The starting design is a 112-residue nanobody (VHH) set against a PD-(D/E)XK nuclease superfamily protein from Halanaerobium.

Starting design: EVQLVESGGGLVQAGGSLRLSCVASGITGDLEYMAWYRQPPGNERDWVATIYGDNLLYADSVKGRFTVSRDNAKNTLYLQMNSLEPEDTATYYCWDLIEEIWGQGTLVTVSS

Target: MTEAEMVKICYDKFKVNNNYKNIIREVPFLSRSIDMVLVTHKNEIVSIEFKLKNWKQAIKQALDHKNGADRAYICMPEPPTGFNKLFIEELKERGIGLIEFNPADDAINFIIEAEKNDNRWFPNINSLKDIVNRIANKKIFAI

All structures and binding outcomes here are computed, not measured. Numbering is sequential along each chain and follows no antibody scheme.

The binder's Tyr33, Tyr52, Leu97 and Ile98 lie along a helical stretch of the target bearing Ile131, Arg134, Ile135, Lys138 and Lys139. Its framework residues Tyr37 and Trp47 cover a neighbouring patch formed by target Glu26, Pro28 and Ser31 to Ser33. In CDR3, Trp95 rests on target Arg25 and Glu26, while Glu100 reaches target Tyr11, Arg25 and Lys139.

## Trial 1: positions 33 and 58

Does Y33N/Y58F strengthen the binder's predicted hold on the target? No, modelled binding gets weaker.

In CDR1, Tyr33 lies against target Arg134, Ile135 and Lys138, whereas binder Tyr58 only grazes target Ser31. The variant cannot be placed reliably, but a small, polar asparagine probably covers that helical surface poorly. The starting design remains the running best.

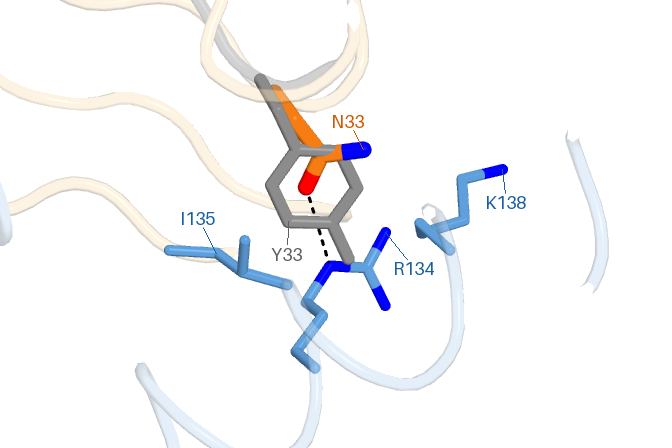
Y33N beside target Arg134, Ile135 and Lys138, with the old side chain gray, the new one orange and target residues blue. Each close-up shows one of several predicted models, with close polar atoms joined by dashes; some don't hold up in repeat predictions, and the text doesn't count them.

## Trial 2: positions 55 and 59

True or false: N55R/A59H would outperform the running best? True, it is predicted to bind better.

In CDR2, Asn55 hardly reaches the target. Arg55 forms a salt bridge with target Asp130 and lies against target Arg134 despite their like charges. Binder Asp54 gains a salt bridge to that arginine, perhaps offsetting the repulsion. His59 settles against target Ser31, which alanine only brushed. Both mutations carry forward.

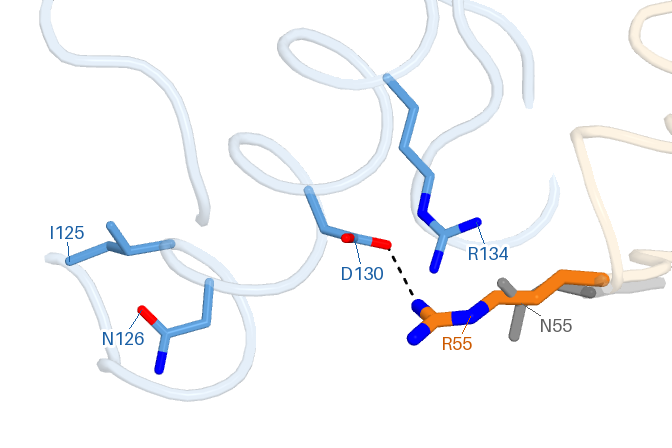
N55R with target Asn126, Asp130 and Arg134.

## Trial 3: positions 52 and 58

Can Y52F/Y58V out-bind the running best? No, it falls short in the prediction.

Phe52 keeps tyrosine's contacts with target Ile131 and Arg134 and adds Ile135, but binder Tyr33 loses target Arg134. Binder position 58 makes no lasting contact before or after. These changes do not clearly explain the decline, and neither mutation stays.

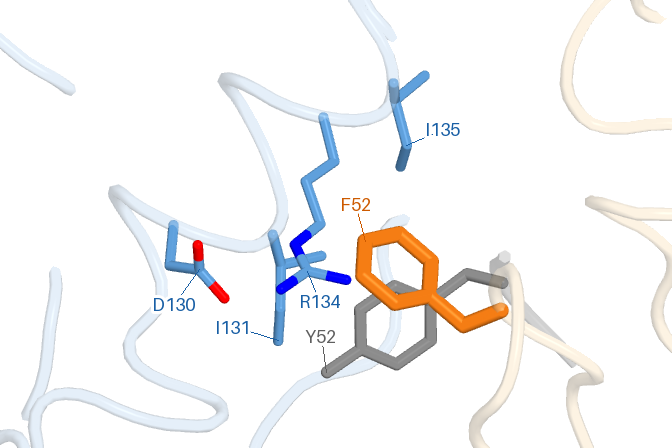
Y52F with target Ile131, Arg134 and Ile135.

## Trial 4: positions 54 and 97

Is D54E/L97S beneficial, detrimental or neutral? Detrimental to predicted binding.

Binder Asp54 pairs with target Arg134, and Leu97 in CDR3 touches target Ile135. The new contacts are uncertain. Glutamate preserves the charge, so giving up leucine's hydrophobic surface is a plausible cause, though it is not tested alone. Both mutations are dropped.

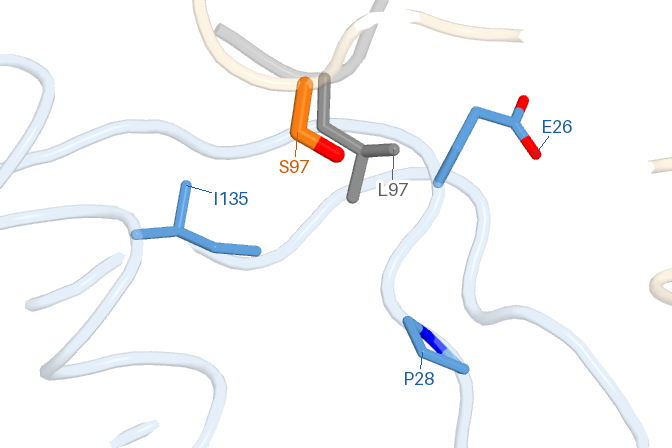
L97S with target Glu26, Pro28 and Ile135.

## Trial 5: positions 52 and 57

Does Y52V/L57F tighten the binder's grip? Yes, computed binding strengthens.

Val52 gives up tyrosine's contact with target Ile131, keeps Arg134 and picks up Pro28 and Ile135. Phe57 retains leucine's contact with target Pro28 and takes over Ile131. This hydrophobic rearrangement may fit better, even though binder Glu32 loses its salt bridge to target Lys138 and some framework packing goes. The pair joins the running best.

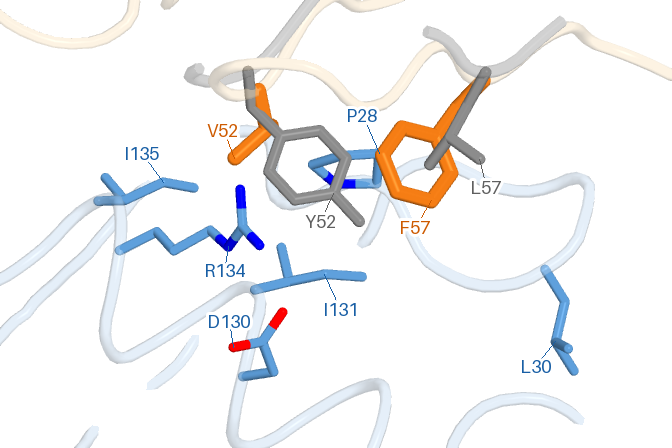
Y52V/L57F with target Pro28, Ile131, Arg134 and Ile135.

## Trial 6: positions 33, 57 and 97

True or false: Y33W/F57L/L97Y would beat the running best? True, its predicted binding is stronger.

Where Leu97 met only target Ile135, Tyr97 also spans Glu26 and Pro28 and hydrogen-bonds to the Glu26 backbone. Binder Tyr37 gains a bond to that backbone too, while binder Glu100 loses its salt bridge to target Arg25. Trp33 and the restored Leu57 keep their predecessors' partners. Tyrosine's combination of ring and hydroxyl looks useful, but the three mutations share the credit, and all are kept.

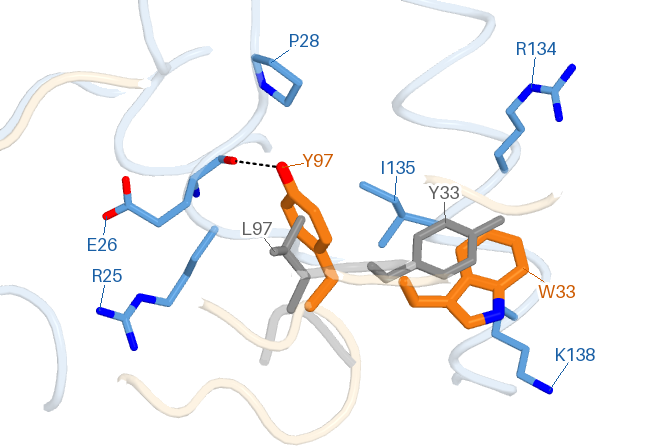
Y33W/L97Y with target Glu26, Pro28, Arg134, Ile135 and Lys138.

## Trial 7: positions 97 and 100

Can Y97M/E100D bind more tightly than the running best? No, it is predicted to fall far short.

No dependable arrangement emerges for this variant. Methionine has no hydroxyl to offer the backbone of target Glu26, and the shorter aspartate may struggle to reach target Tyr11 and Lys139. Neither mutation is retained.

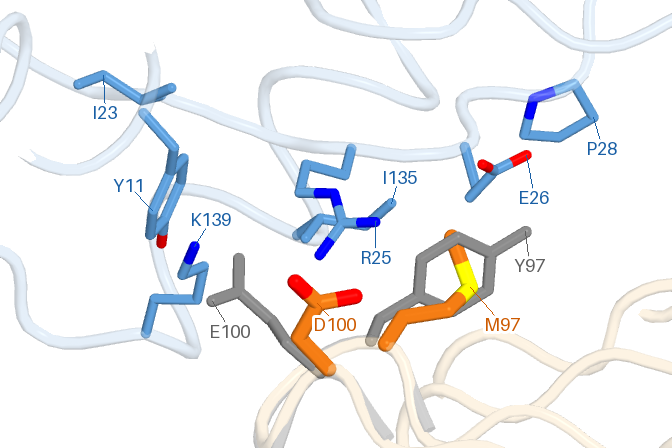
Y97M/E100D laid onto the earlier design's pose, with target Tyr11, Glu26, Pro28 and Lys139.

## Trial 8: positions 33, 52 and 97

Does W33F/V52Y/Y97L count as beneficial, detrimental or neutral? Strongly detrimental to modelled binding.

Phe33 touches the same target residues as tryptophan. Tyr52 regains target Ile131 but lacks the hydrogen bond from valine's backbone to target Arg134. Leu97 retreats to target Ile135 alone, and neither it nor binder Tyr37 bonds to the backbone of target Glu26. Losing these polar anchors plausibly contributes. The running best stands.

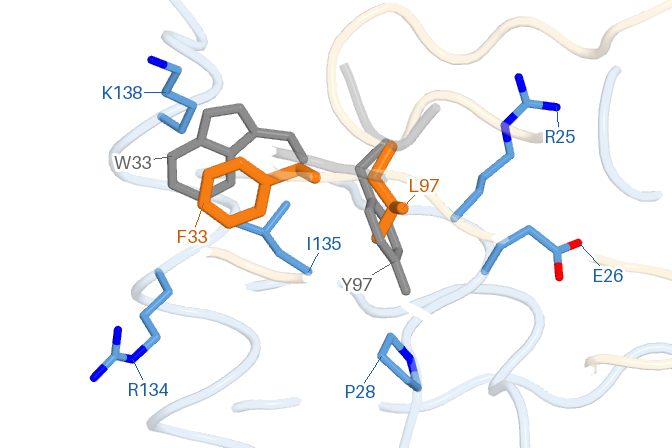
W33F/Y97L with target Glu26, Pro28, Arg134, Ile135 and Lys138.

## Trial 9: positions 97 and 100

Does Y97H/E100T strengthen the hold on the target? No, predicted binding gets much weaker.

The modelled complex is too uncertain to read. Histidine may be too short to span target Glu26, Pro28 and Ile135 as tyrosine does, and neutral threonine cannot form glutamate's salt bridge with target Lys139. Both are discarded.

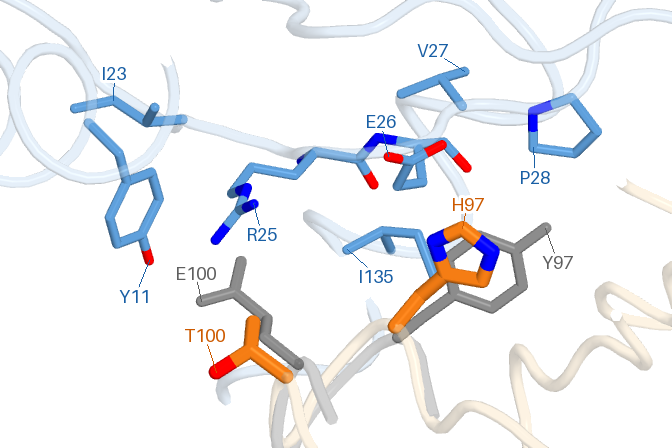
Y97H/E100T with target Tyr11, Glu26, Pro28 and Ile135.

## Trial 10: positions 97 and 100

True or false: Y97F/E100I would outperform the running best? False, it is expected to bind far less well.

Phe97 still covers target Pro28 and Ile135 but, lacking the hydroxyl, loses Glu26. Ile100 leans on target Arg25 and gives up both the hydrogen bond to Tyr11 and the salt bridge to Lys139. Hydrophobic contact seems a poor substitute for these polar links, and the pair is dropped.

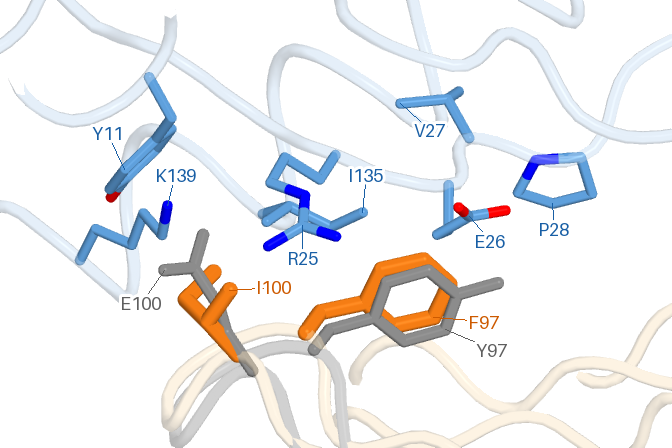
Y97F/E100I with target Tyr11, Arg25, Glu26, Pro28 and Lys139.

## Trial 11: positions 52 and 95

Can V52D/W95R out-bind the running best? No, computed binding falls far short.

Without a trustworthy pose, only the old contacts offer clues. Asp52 would put a charge where valine meets hydrophobic target Ile135. Arg95 would replace the broad ring on target Arg25 and Glu26, and might repel the former. Neither mutation carries forward.

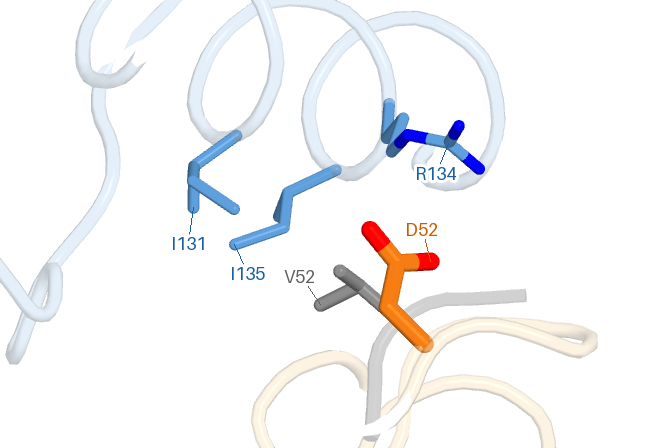
V52D laid onto the earlier design's pose, with target Ile131, Arg134 and Ile135.

## Trial 12: positions 57 and 95

Which describes L57F/W95F: beneficial, detrimental or neutral? Detrimental, with a large predicted loss.

Binder Leu57 sits against target Pro28 and Ile131, and binder Trp95 against target Arg25 and Glu26. The variant's placement is unresolved. Phe95 may cover too little, while Phe57, part of the gain in trial 5, may suit its present neighbours less. The running best is unchanged.

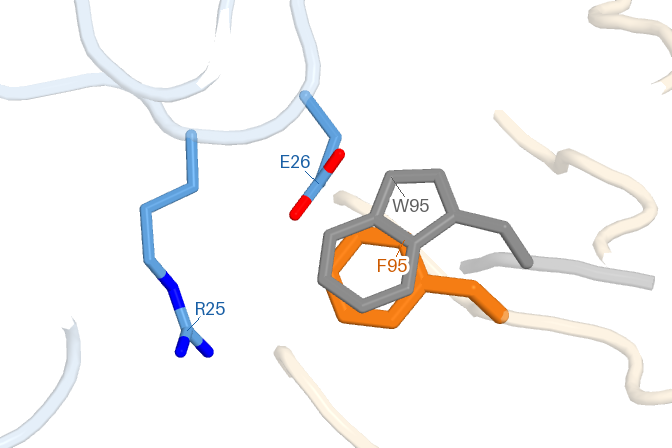
W95F with target Arg25 and Glu26.

## Trial 13: positions 29 and 32

Does G29H/E32D improve the binder's hold? Yes, it strengthens predicted binding.

Neither original CDR1 residue has a lasting target contact in the running best. Afterwards His29 just brushes target Lys138, and Asp32 stays unengaged. The contacts do not explain the gain. Both mutations are kept.

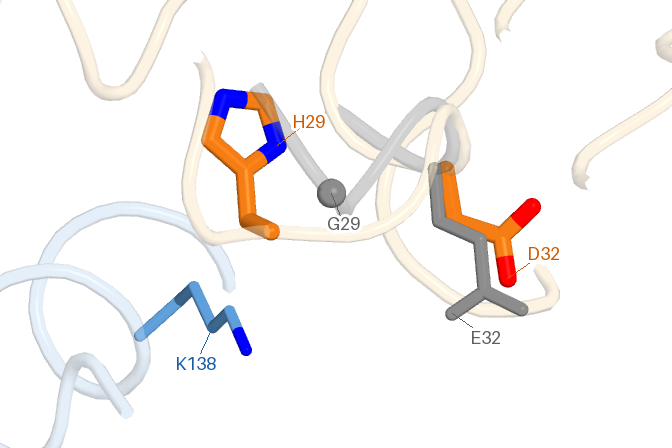
G29H/E32D with target Lys138.

## Trial 14: positions 97 and 100

True or false: Y97L/E100Y would bind better than the running best? False, it is predicted to underperform by a wide margin.

Tyr100 lies against target Tyr11, Ile24, Arg25 and Lys139 and hydrogen-bonds to the backbone of Ile23 and Arg25. However, glutamate's salt bridge and its hydrogen bond to target Tyr11 disappear, and Leu97 loses target Glu26 and Pro28. The new contacts apparently fail to repay those losses, and the variant is set aside.

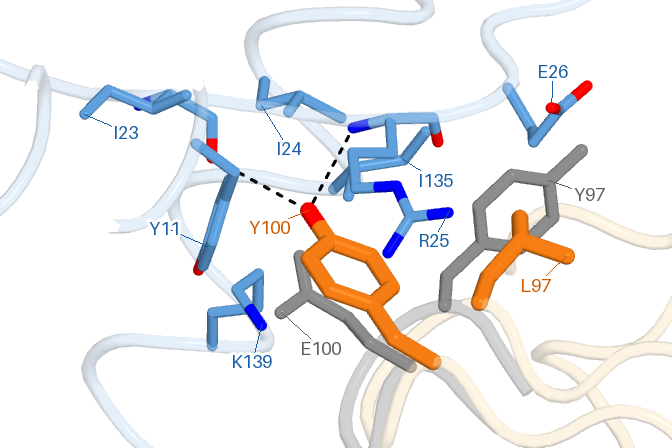
Y97L/E100Y with target Tyr11, Ile23, Arg25, Glu26, Ile135 and Lys139.

## Trial 15: positions 57 and 59

Can L57F/H59R surpass the running best? No, its modelled binding is far weaker.

Phe57 keeps leucine's contact with target Ile131. Arg59 preserves histidine's hydrogen bond to the backbone of target Ser31 but no longer nestles against it. Binder Val52 loses its bond to target Arg134, and binder Arg55 leaves target Ile131, suggesting that the larger side chains unsettle CDR2. Neither is adopted.

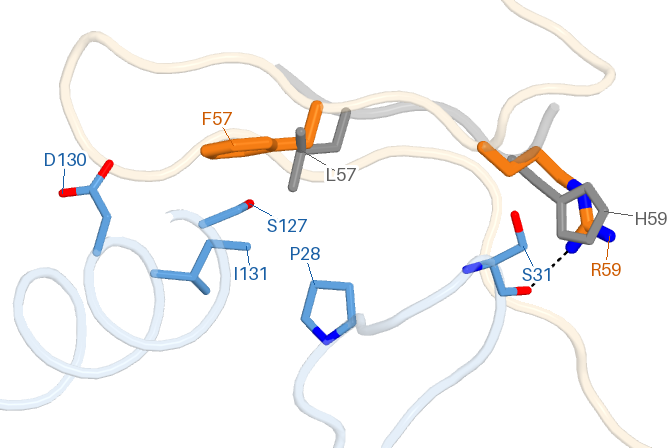
L57F/H59R with target Pro28, Ser31 and Ile131.

## Trial 16: positions 54 and 55

Is D54L/R55Y beneficial, detrimental or neutral? Sharply detrimental in the prediction.

The salt bridges from binder Asp54 to target Arg134 and from binder Arg55 to target Asp130 both vanish. Leu54 finds no stable partner, Tyr55 retains only target Ile131, and the binder's Val52 backbone bond also goes. Matching the charges on this helix appears important. Both mutations are rejected.

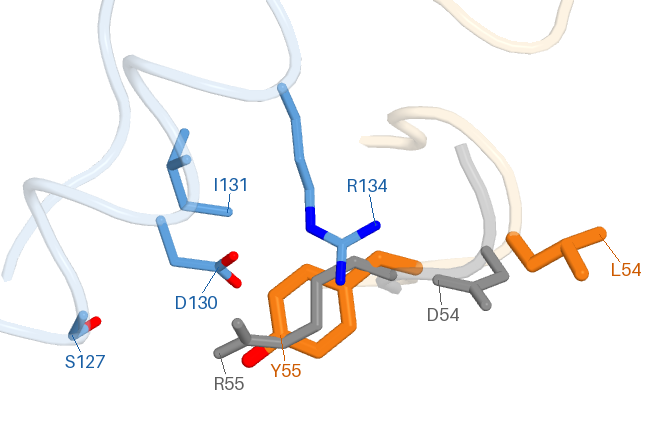
D54L/R55Y with target Asp130, Ile131 and Arg134.

## Trial 17: positions 28 and 97

Does T28Y/Y97P strengthen binding? No, it is expected to become much weaker.

Binder Thr28 has no persistent target contact, and the variant yields no reliable complex. Proline cannot reproduce tyrosine's reach across target Glu26, Pro28 and Ile135 and may distort CDR3, making it the likelier cause. Neither mutation stays.

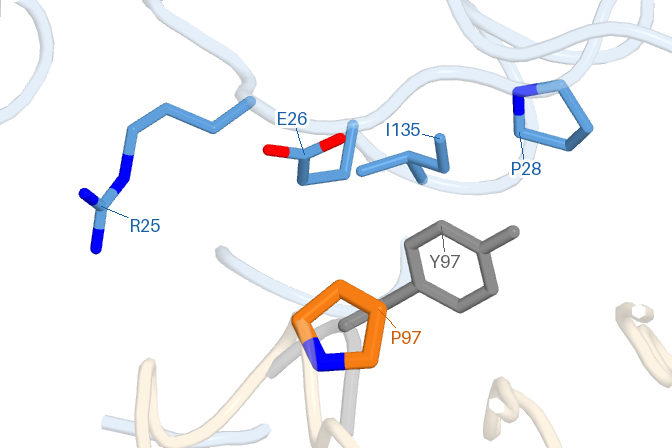
Y97P with target Glu26, Pro28 and Ile135.

## What this target wants

The overall best is the design from trial 13. It carries G29H/E32D/Y33W/Y52V/N55R/A59H/L97Y and is predicted to bind far better than the start, with a confidently modelled interface.

Final design: EVQLVESGGGLVQAGGSLRLSCVASGITHDLDWMAWYRQPPGNERDWVATIVGDRLLYHDSVKGRFTVSRDNAKNTLYLQMNSLEPEDTATYYCWDYIEEIWGQGTLVTVSS

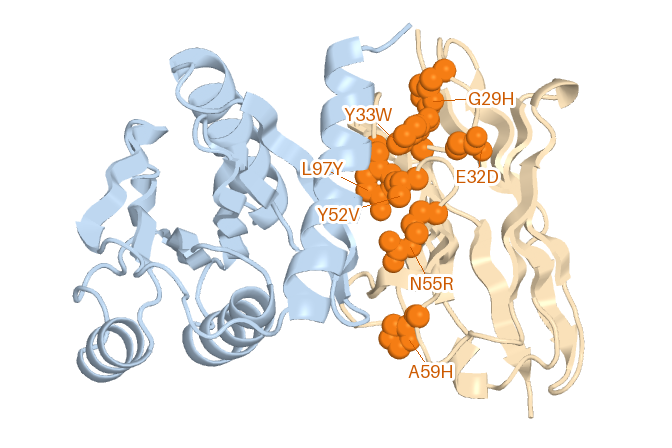
The whole final complex, with the target pale blue, the binder pale orange and side chains that differ from the start as orange spheres.

In CDR3, the predictions favor tyrosine at 97, covering target Pro28 and Ile135 while bonding to the Glu26 backbone. Alongside it they favor glutamate at 100 for target Tyr11 and Lys139, and tryptophan at 95 over target Arg25 and Glu26.

Against the target's helical face, they favor a large aromatic at binder position 33, aliphatic side chains at 52 and 57, and the charged Asp54 and Arg55 opposite target Arg134 and Asp130. The binder's His59, Tyr37 and Trp47 complete the interface around target Glu26 to Ser33.

The predictions disfavor variants that replace binder Tyr97 or Glu100, strip the CDR2 charges, shrink the rings at 33 or 95, or put charges at 52 and 95. Because the mutations come in groups, each single-position preference is an inference. Overall, the predictions favor hydrophobic coverage held in place by backbone hydrogen bonds and matched charges.